The target is the YfcL protein from Alteromonadales.

Target sequence: MKNTLKSIQYGMLDCIEGEEEPAYTADDVTACITLLLEFMSTMESSEQTITTSTDHVDTLIVSLNTLNEECHNDLIAADEREEIRQFIEKVLLSAQVEMTMAVWPE

Starting binder sequence: MTERQRRRMEFRRSLESGRQVVFQFVMQLFEKPDSDAEIERKIRTILRFFGVSPEYVQLAVEEVLERAAARRAAARQ

Predicted structure:
């Protein structure tokens, strides 16, 4: 999980390195990484159900979307979004959230 | 087999081969006390972020809201 966060952070910083008019700043990168760390800390600090985990994921995604909109949708592009998806999935699995498979009617 | 049944089978196979954990979380939203509108918003927000196609997002919304309605009807009896 921490390697995934470093990959996201360094990728975002690389995109603005040496740019005269960067689309976002290092502070914006820090804000994004902080949101991901806060999500991880929340999921690790207490026992979670599927319901509470879904609320935490919703809150994270809303916050990420809000930050990205403030950065004109340039901070979190497709590659970063995929890495963030992987991070979220790893955190959910690490939290040992019990899952009930949905039964699909035929 | 109807077209709807075929699409549901394809959706189920997508769950088994892909982002199963996220879909499992979304499918449990029917147990929350949220309004139908808030449930739908959460499903669309989460699944769109994960790159789920609009067709599968719509199928997930329909299934979860149907289950939520059934749960409410059962609770009134």
């Amino acid at each position: 999980m921490k390697n995934t966060l470093k990959s996201i952070q360094y990728g975002m910083l690389d995109c603005i390195e040496g740019e005269e008019e960067p689309a976002y700043t290092a502070d914006d990168v820090t804000a994004c990484i902080t949101l991901l760390l806060e999500f991880m800390s929340t999921m690790e600090s207490s026992e979670q159900t599927i319901t509470t985990s879904t609320d935490h994921v919703d809150t994270l995604i809303v916050s990420l979307n809000t930050l990205n909109e403030e950065c004109h949708n340039d901070l979190i592009a497709a590659d970063e979004r995929e890495e963030i998806r992987q991070f979220i999935e790893k955190v959910l699995l690490s939290a040992q959230v019990e899952m009930t498979m949905a039964v699909w009617p035929e | 087999m109807t077209e709807r049944q075929r699409r549901r089978m394809e959706f189920r196979r997508s769950l088994e081969s892909g982002r199963q954990v996220v879909f499992q979380f979304v499918m449990q939203l029917f147990e929350k006390p949220d309004s139908d509108a808030e449930i739908e918003r959460k499903i669309r927000t989460i699944l769109r972020f994960f790159g789920v196609s609009p067709e599968y997002v719509q199928l997930a919304v329909e299934e979860v809201l149907e289950r939520a309605a059934a749960r409410r009807a059962a609770a009134r009896q």

All structures and outcomes described here were predicted by computation, and none was measured in an experiment.

## Design 1: F49L

Phe49, on binder helix 3, lay against the target's Ile61, Leu64, Arg81, Ile84 and Arg85, and its backbone hydrogen-bonded to Arg85. With leucine there, the design was predicted to bind far more weakly than the starting baseline. No reliable complex emerged, possibly because the smaller side chain could not cover the surface that the ring had.

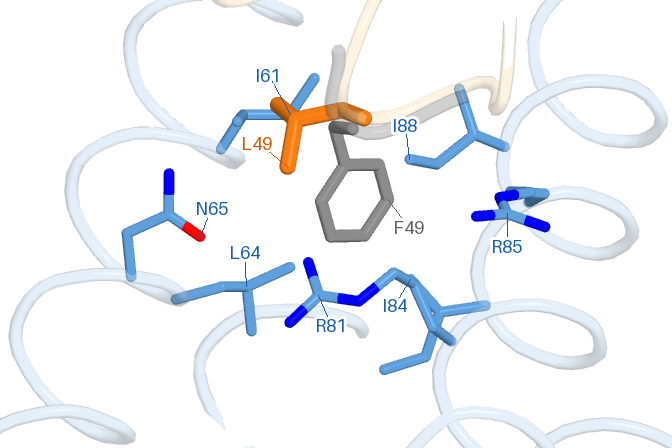
F49L overlaid on the baseline pose, with the old side chain gray, the new one orange and target residues, including Ile61, Ile84 and Arg85, blue. Each close-up shows one of several predicted models, with close polar atoms joined by dashes; the text goes by what most predictions agree on, which may be fewer bonds.

## Design 2: R8D/R67E

Two binder arginines became acidic: Arg8, which grazed target Pro105, and Arg67, which hydrogen-bonded to the backbone of target Val103. The pair was predicted to bind far more weakly, with no dependable pose. Glutamate cannot donate that hydrogen bond, but either charge reversal could have been responsible.

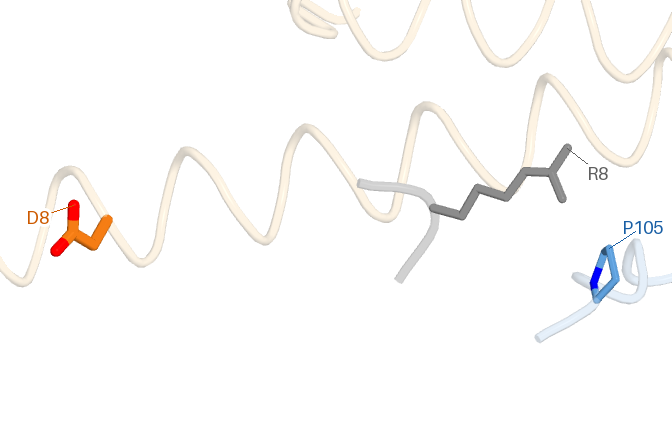
R8D overlaid on the baseline pose beside target Pro105.

## Design 3: R41V

Binder Arg41, on helix 3, formed a salt bridge with target Asp58. The valine version was predicted to bind more weakly. Val41 made no lasting contact with the target, so the lost charge pair was the likely cost.

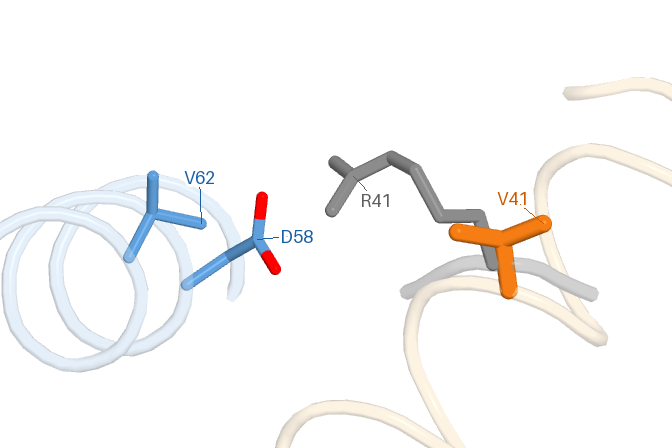
R41V with target Asp58 and Val62.

## Design 4: F25L/G51D

Phe25, on binder helix 2, touched the target's Ile50, Ser53, Leu92 and Met99 and made a backbone hydrogen bond to Thr54. Gly51, in a binder loop, brushed target Arg85. This design was predicted to bind more tightly and became the baseline.

Leu25 kept all those contacts except Met99, while Asp51 still only brushed Arg85. Leucine may have fitted more easily, or aspartate may have been attracted to the arginine, but the contacts did not settle which edit helped.

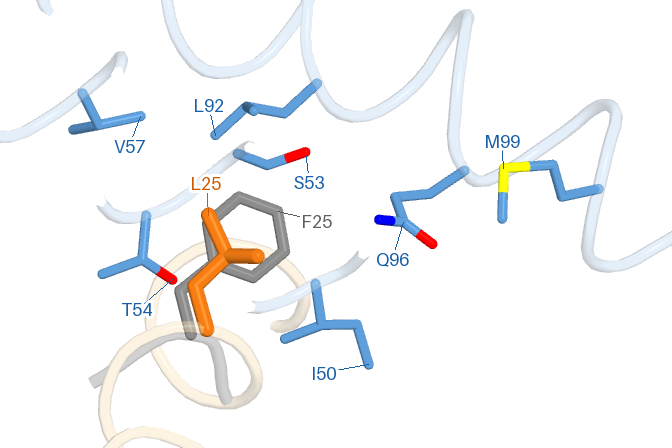
F25L among target Ile50, Ser53, Thr54, Leu92 and Met99.

## Design 5: L29M

Leu29, on binder helix 2, rested against target Thr54. Methionine left predicted binding about the same, and the baseline stood. Met29 touched the same threonine, suggesting that a longer, more flexible chain had little to add.

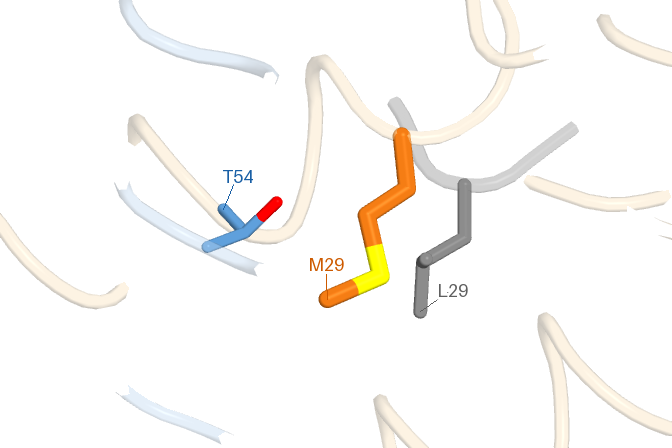
L29M beside target Thr54.

## Design 6: S17E/G18A/E38G

In the binder, Ser17 had no persistent partner, Gly18 grazed target Glu89, and Glu38 sat near the like-charged target Asp58. Together the edits were predicted to make it bind far more weakly. There was no trustworthy pose to explain why, though glycine might have destabilized helix 3 or alanine might have crowded the interface.

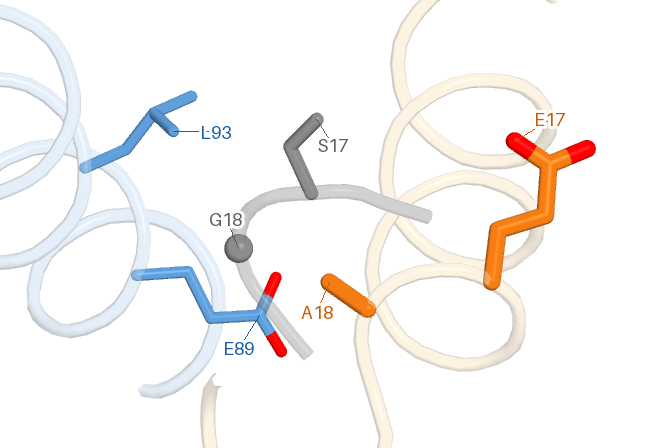
G18A and S17E overlaid on the baseline pose near target Glu89 and Leu93.

## Design 7: K42H

Lys42, on binder helix 3, made a salt bridge with target Asp55. With histidine in its place, the binder was predicted to bind far more weakly. His42 leaned on target Asp58, and the bridge was gone. Being shorter and mostly uncharged at neutral pH, histidine probably could not stand in for lysine at this acidic patch.

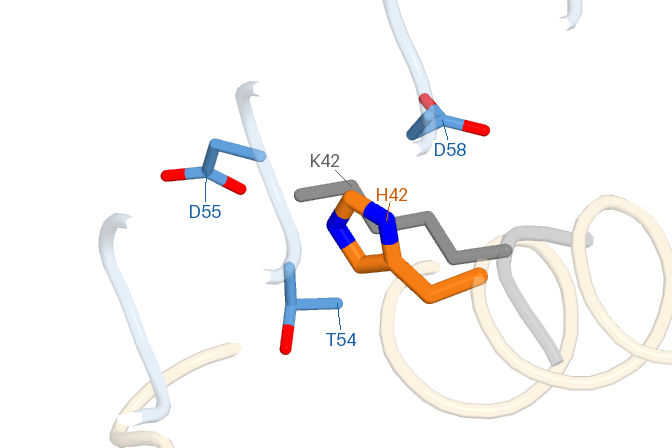
K42H with target Thr54, Asp55 and Asp58.

## Design 8: R19D/V21T/R41H

Binder Arg19 and Arg41 formed salt bridges with target Glu89 and Asp58, respectively, while binder Val21 touched target Leu92. The design was predicted to bind far more weakly and could not be placed reliably. Each edit was a plausible cause: one put an acid near an acid, one made a nonpolar contact polar, and one removed a dependable positive charge.

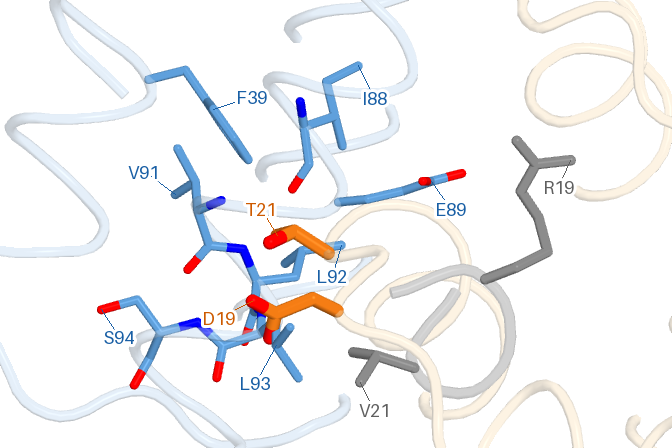
V21T and R19D overlaid on the baseline pose near target Glu89, Leu92 and Leu93.

## Design 9: F49N/F50D

Binder Phe49 occupied the patch around target Ile61 and Ile84, and its neighbor Phe50 lay against target Arg85, Ile88 and Glu89. With both made small and polar, the design was predicted to bind far more weakly. No convincing pose remained, probably because neither replacement could bury the nonpolar surface that the rings had covered.

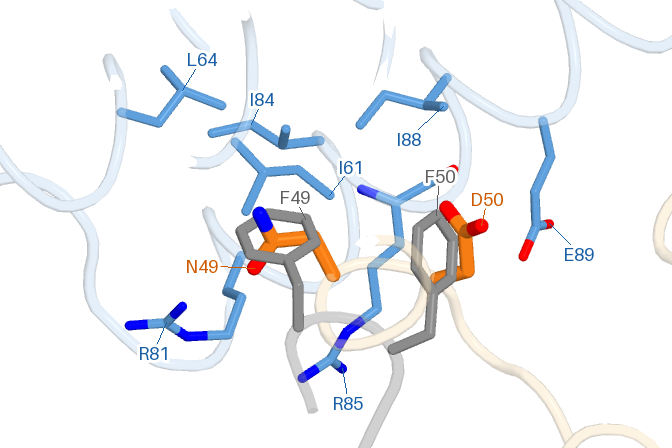
F49N and F50D overlaid on the baseline pose among target Ile61, Ile84, Arg85 and Ile88.

## Design 10: M9R/S17N/F50N

Binder Met9 and Ser17 had no stable contacts, whereas Phe50 touched target Arg85, Ile88 and Glu89. This combination was predicted to bind far more weakly, and its placement was uncertain. Losing the ring was the likeliest cause, although that edit was not tested alone.

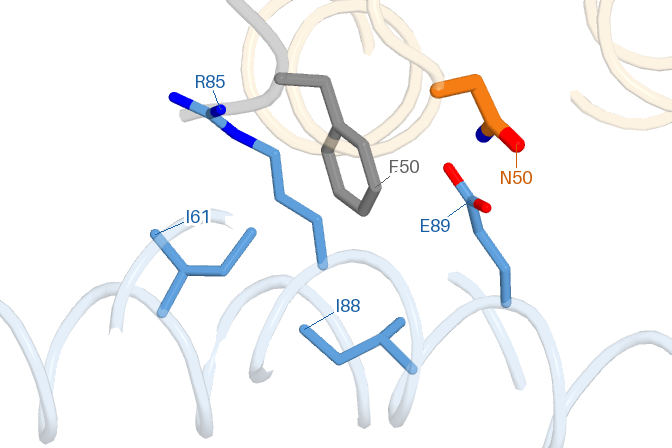
F50N overlaid on the baseline pose with target Ile61, Arg85, Ile88 and Glu89.

## Design 11: R8L

Arg8, on binder helix 1, had no consistent target contact in the current baseline. The leucine design was predicted to bind far more tightly and was carried forward as the new baseline.

Leu8 only grazed target Trp104. Elsewhere, binder Arg19 settled against target Glu89, and binder Leu25 reached target Met99. A nonpolar residue may have suited the tryptophan's surroundings better than a charged one, but these modest changes did not fully explain so large a gain.

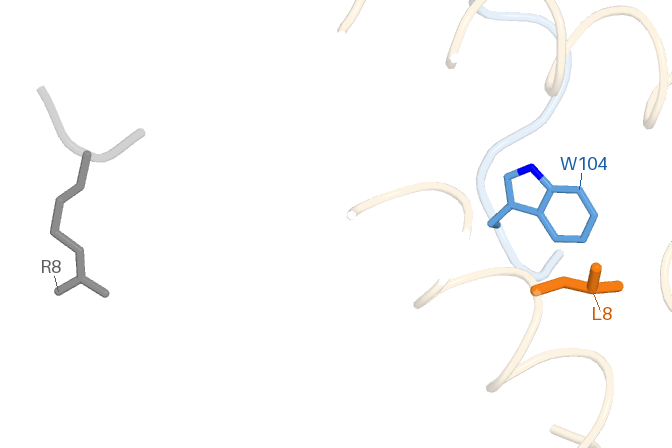
R8L beside target Trp104, with the old binder overlaid on the new pose.

## Design 12: V22I

Val22, on binder helix 2, lightly touched target Glu89 and Leu92. With isoleucine, predicted binding was essentially unchanged, and the edit was not kept. Ile22 met Leu92 more fully, and other binder residues gained contacts with target Val103 and Trp104, a reminder that added contacts need not improve a design.

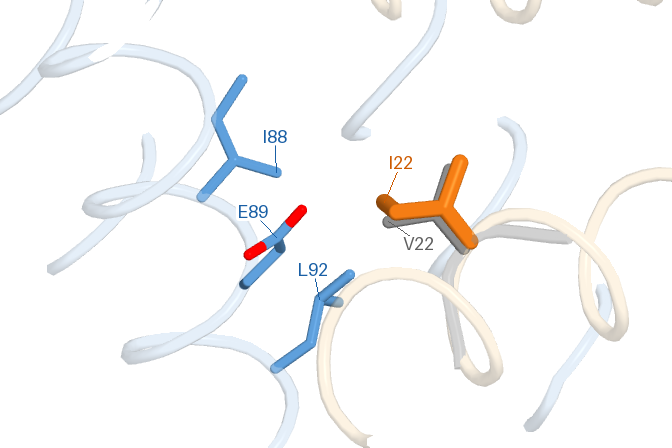
V22I with target Ile88, Glu89 and Leu92.

## Design 13: L29F

Binder Leu29, still against target Thr54, was changed to phenylalanine. The result was predicted to bind more weakly. Phe29 retained that contact and found no others. Since methionine had been tolerated, the rigid ring may have been awkward here, though the contacts showed no clear cause.

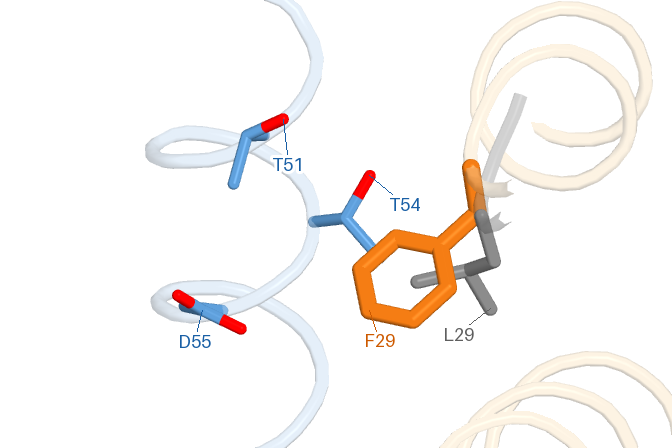
L29F near target Thr51, Thr54 and Asp55.

## Design 14: R12H/S17E/Q28A

Binder Arg12 lay on target Trp104, binder Ser17 skimmed target Leu93, and binder Gln28 touched target Ile50. Predicted to bind more tightly, this design became the baseline with all three edits.

His12 kept the contact with Trp104 and added a hydrogen bond to it, Glu17 rested against Leu93, and Ala28 still reached Ile50. Binder Gln24 and Met27 also gained contact with target Val103. The new bond, the longer side chain at 17 or alanine's preference for helices could each have helped.

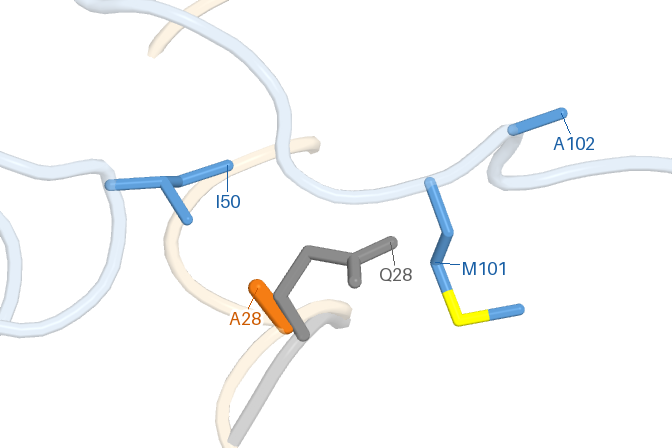
Q28A with target Ile50, Met101 and Ala102.

## Design 15: H12R/L29M/F49L

The edits replaced binder His12, hydrogen-bonded to target Trp104; binder Leu29, on target Thr54; and binder Phe49, on target Ile61, Arg81, Ile84 and Arg85. The design was predicted to bind more weakly.

Arg12 touched Trp104 without the hydrogen bond, and Met29 stayed on Thr54. Leu49 kept its backbone bond to Arg85 but packed only against Ile61 and Arg81. The losses at 12 and 49 could both have mattered. Unlike in design 1, a pose survived with Leu49, perhaps because the rest of the interface had improved.

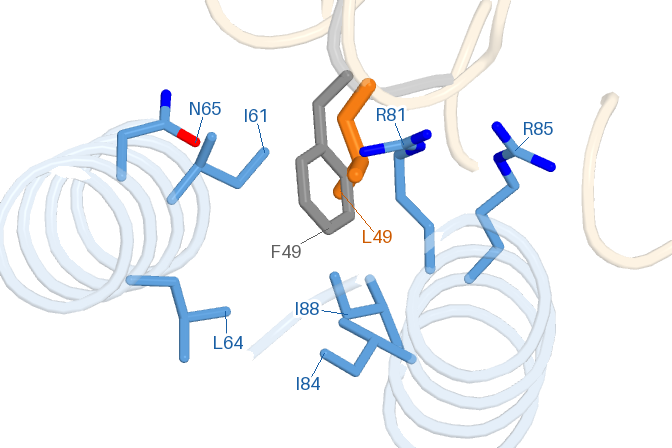
F49L among target Ile61, Arg81, Ile84 and Arg85.

## Design 16: G18K/M27I/I46Y

Binder Gly18 grazed target Glu89 and Leu93, binder Met27 touched target Val103, and binder Ile46 nestled against target Val57, Asp58 and Ile61. The edited binder was predicted to bind far more weakly.

Lys18 made only glancing contacts, and Ile27 shifted to target Trp104. Tyr46 hydrogen-bonded to the backbone of target Thr54 but left Ile61. The binder also lost its His12 hydrogen bond and its Glu17 contact, suggesting that added bulk had disturbed the wider fit.

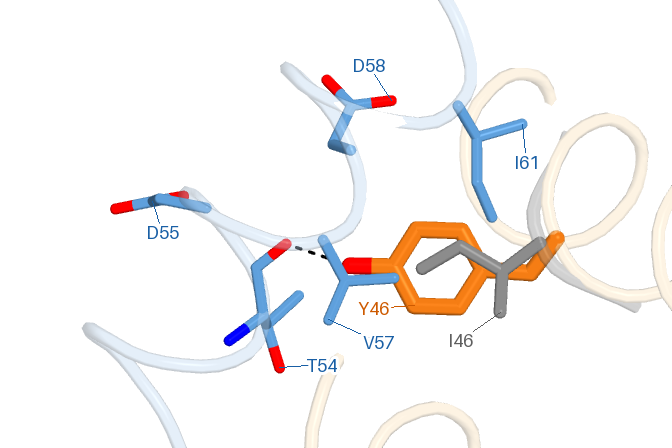
I46Y with target Thr54, Val57, Asp58 and Ile61.

## Design 17: F30I/I46R/F49Y

Binder Phe30 touched target Met101, while binder Ile46 and Phe49 covered adjoining patches around target Ile61. This design was predicted to bind far more weakly and gave no reliable complex. A charge and a hydroxyl may have been costly to bury on that largely nonpolar surface, though F30I could also have contributed.

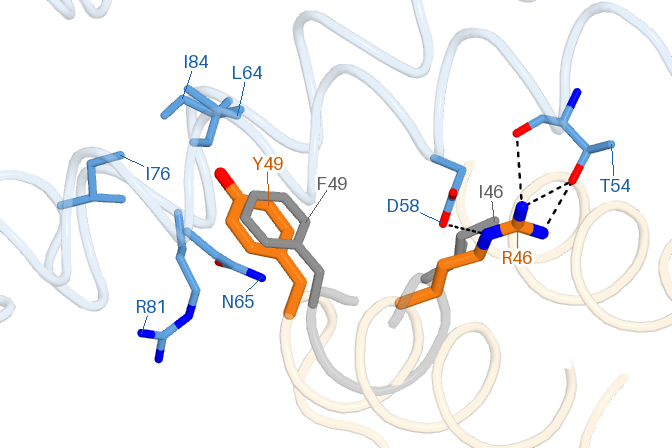
F49Y and I46R overlaid on the baseline pose near target Asp58, Leu64, Arg81 and Ile84.

## Design 18: M9R/G18A/V22L

Binder Met9 now lay on target Trp104. Binder Gly18 and Val22 both brushed target Glu89, along with Leu93 and Leu92, respectively. The combination was predicted to bind more weakly.

Arg9 traded the tryptophan contact for a hydrogen bond to the backbone of target Pro105. Ala18 pressed on Glu89 and Leu22 on Leu92, while binder Arg19 lost a salt bridge with target Glu82. The losses apparently outweighed the gains.

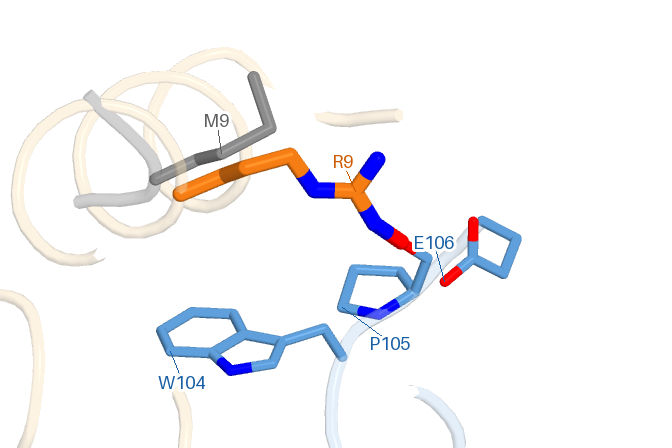
M9R beside target Trp104, Pro105 and Glu106.

## The best design and what the predictions favor

Design 14 was the best overall. It carried R8L/R12H/S17E/F25L/Q28A/G51D, had a confidently modelled interface and was predicted to bind far more tightly than the start.

Final binder sequence: MTERQRRLMEFHRSLEEGRQVVFQLVMALFEKPDSDAEIERKIRTILRFFDVSPEYVQLAVEEVLERAAARRAAARQ

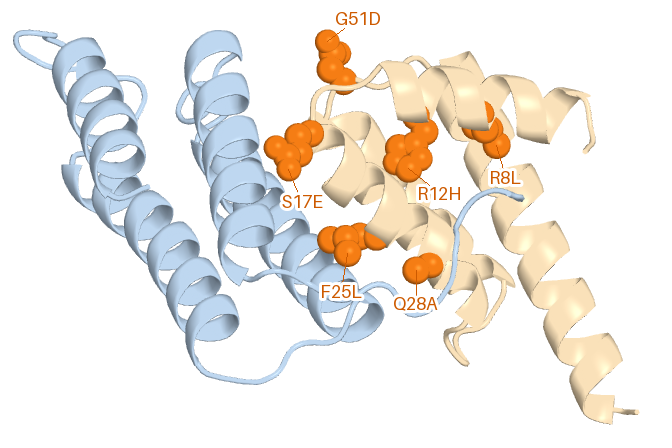
The final complex, with the target pale blue, the binder pale orange and side chains that differ from the start as orange spheres.

The predictions favor a nonpolar center on binder helix 3, with Ile46, Phe49 and Phe50 covering the target's Val57, Ile61, Ile84 and Ile88. The case for phenylalanine is clearest at 49, the only one of these positions edited alone. Beside this center, they favor long, positive binder side chains facing target acids: Arg41 for Asp58, Lys42 for Asp55 and, less certainly, Arg19 for Glu82 and Glu89.

Around target Trp104, they favor leucine at binder position 8, with Met9 and His12 supported only by combined edits. On binder helix 2, aliphatic residues such as Val21, Leu25 and Leu29 appear to suit the surface from target Leu92 to Thr54, and methionine at 29 or isoleucine at 22 is tolerated.

The predictions argue against removing the salt bridges, shrinking binder Phe49 or placing phenylalanine at 29. More tentatively, since these edits came only in combinations, they disfavor replacing binder Gly18 or putting polar or charged side chains at 46, 49 and 50.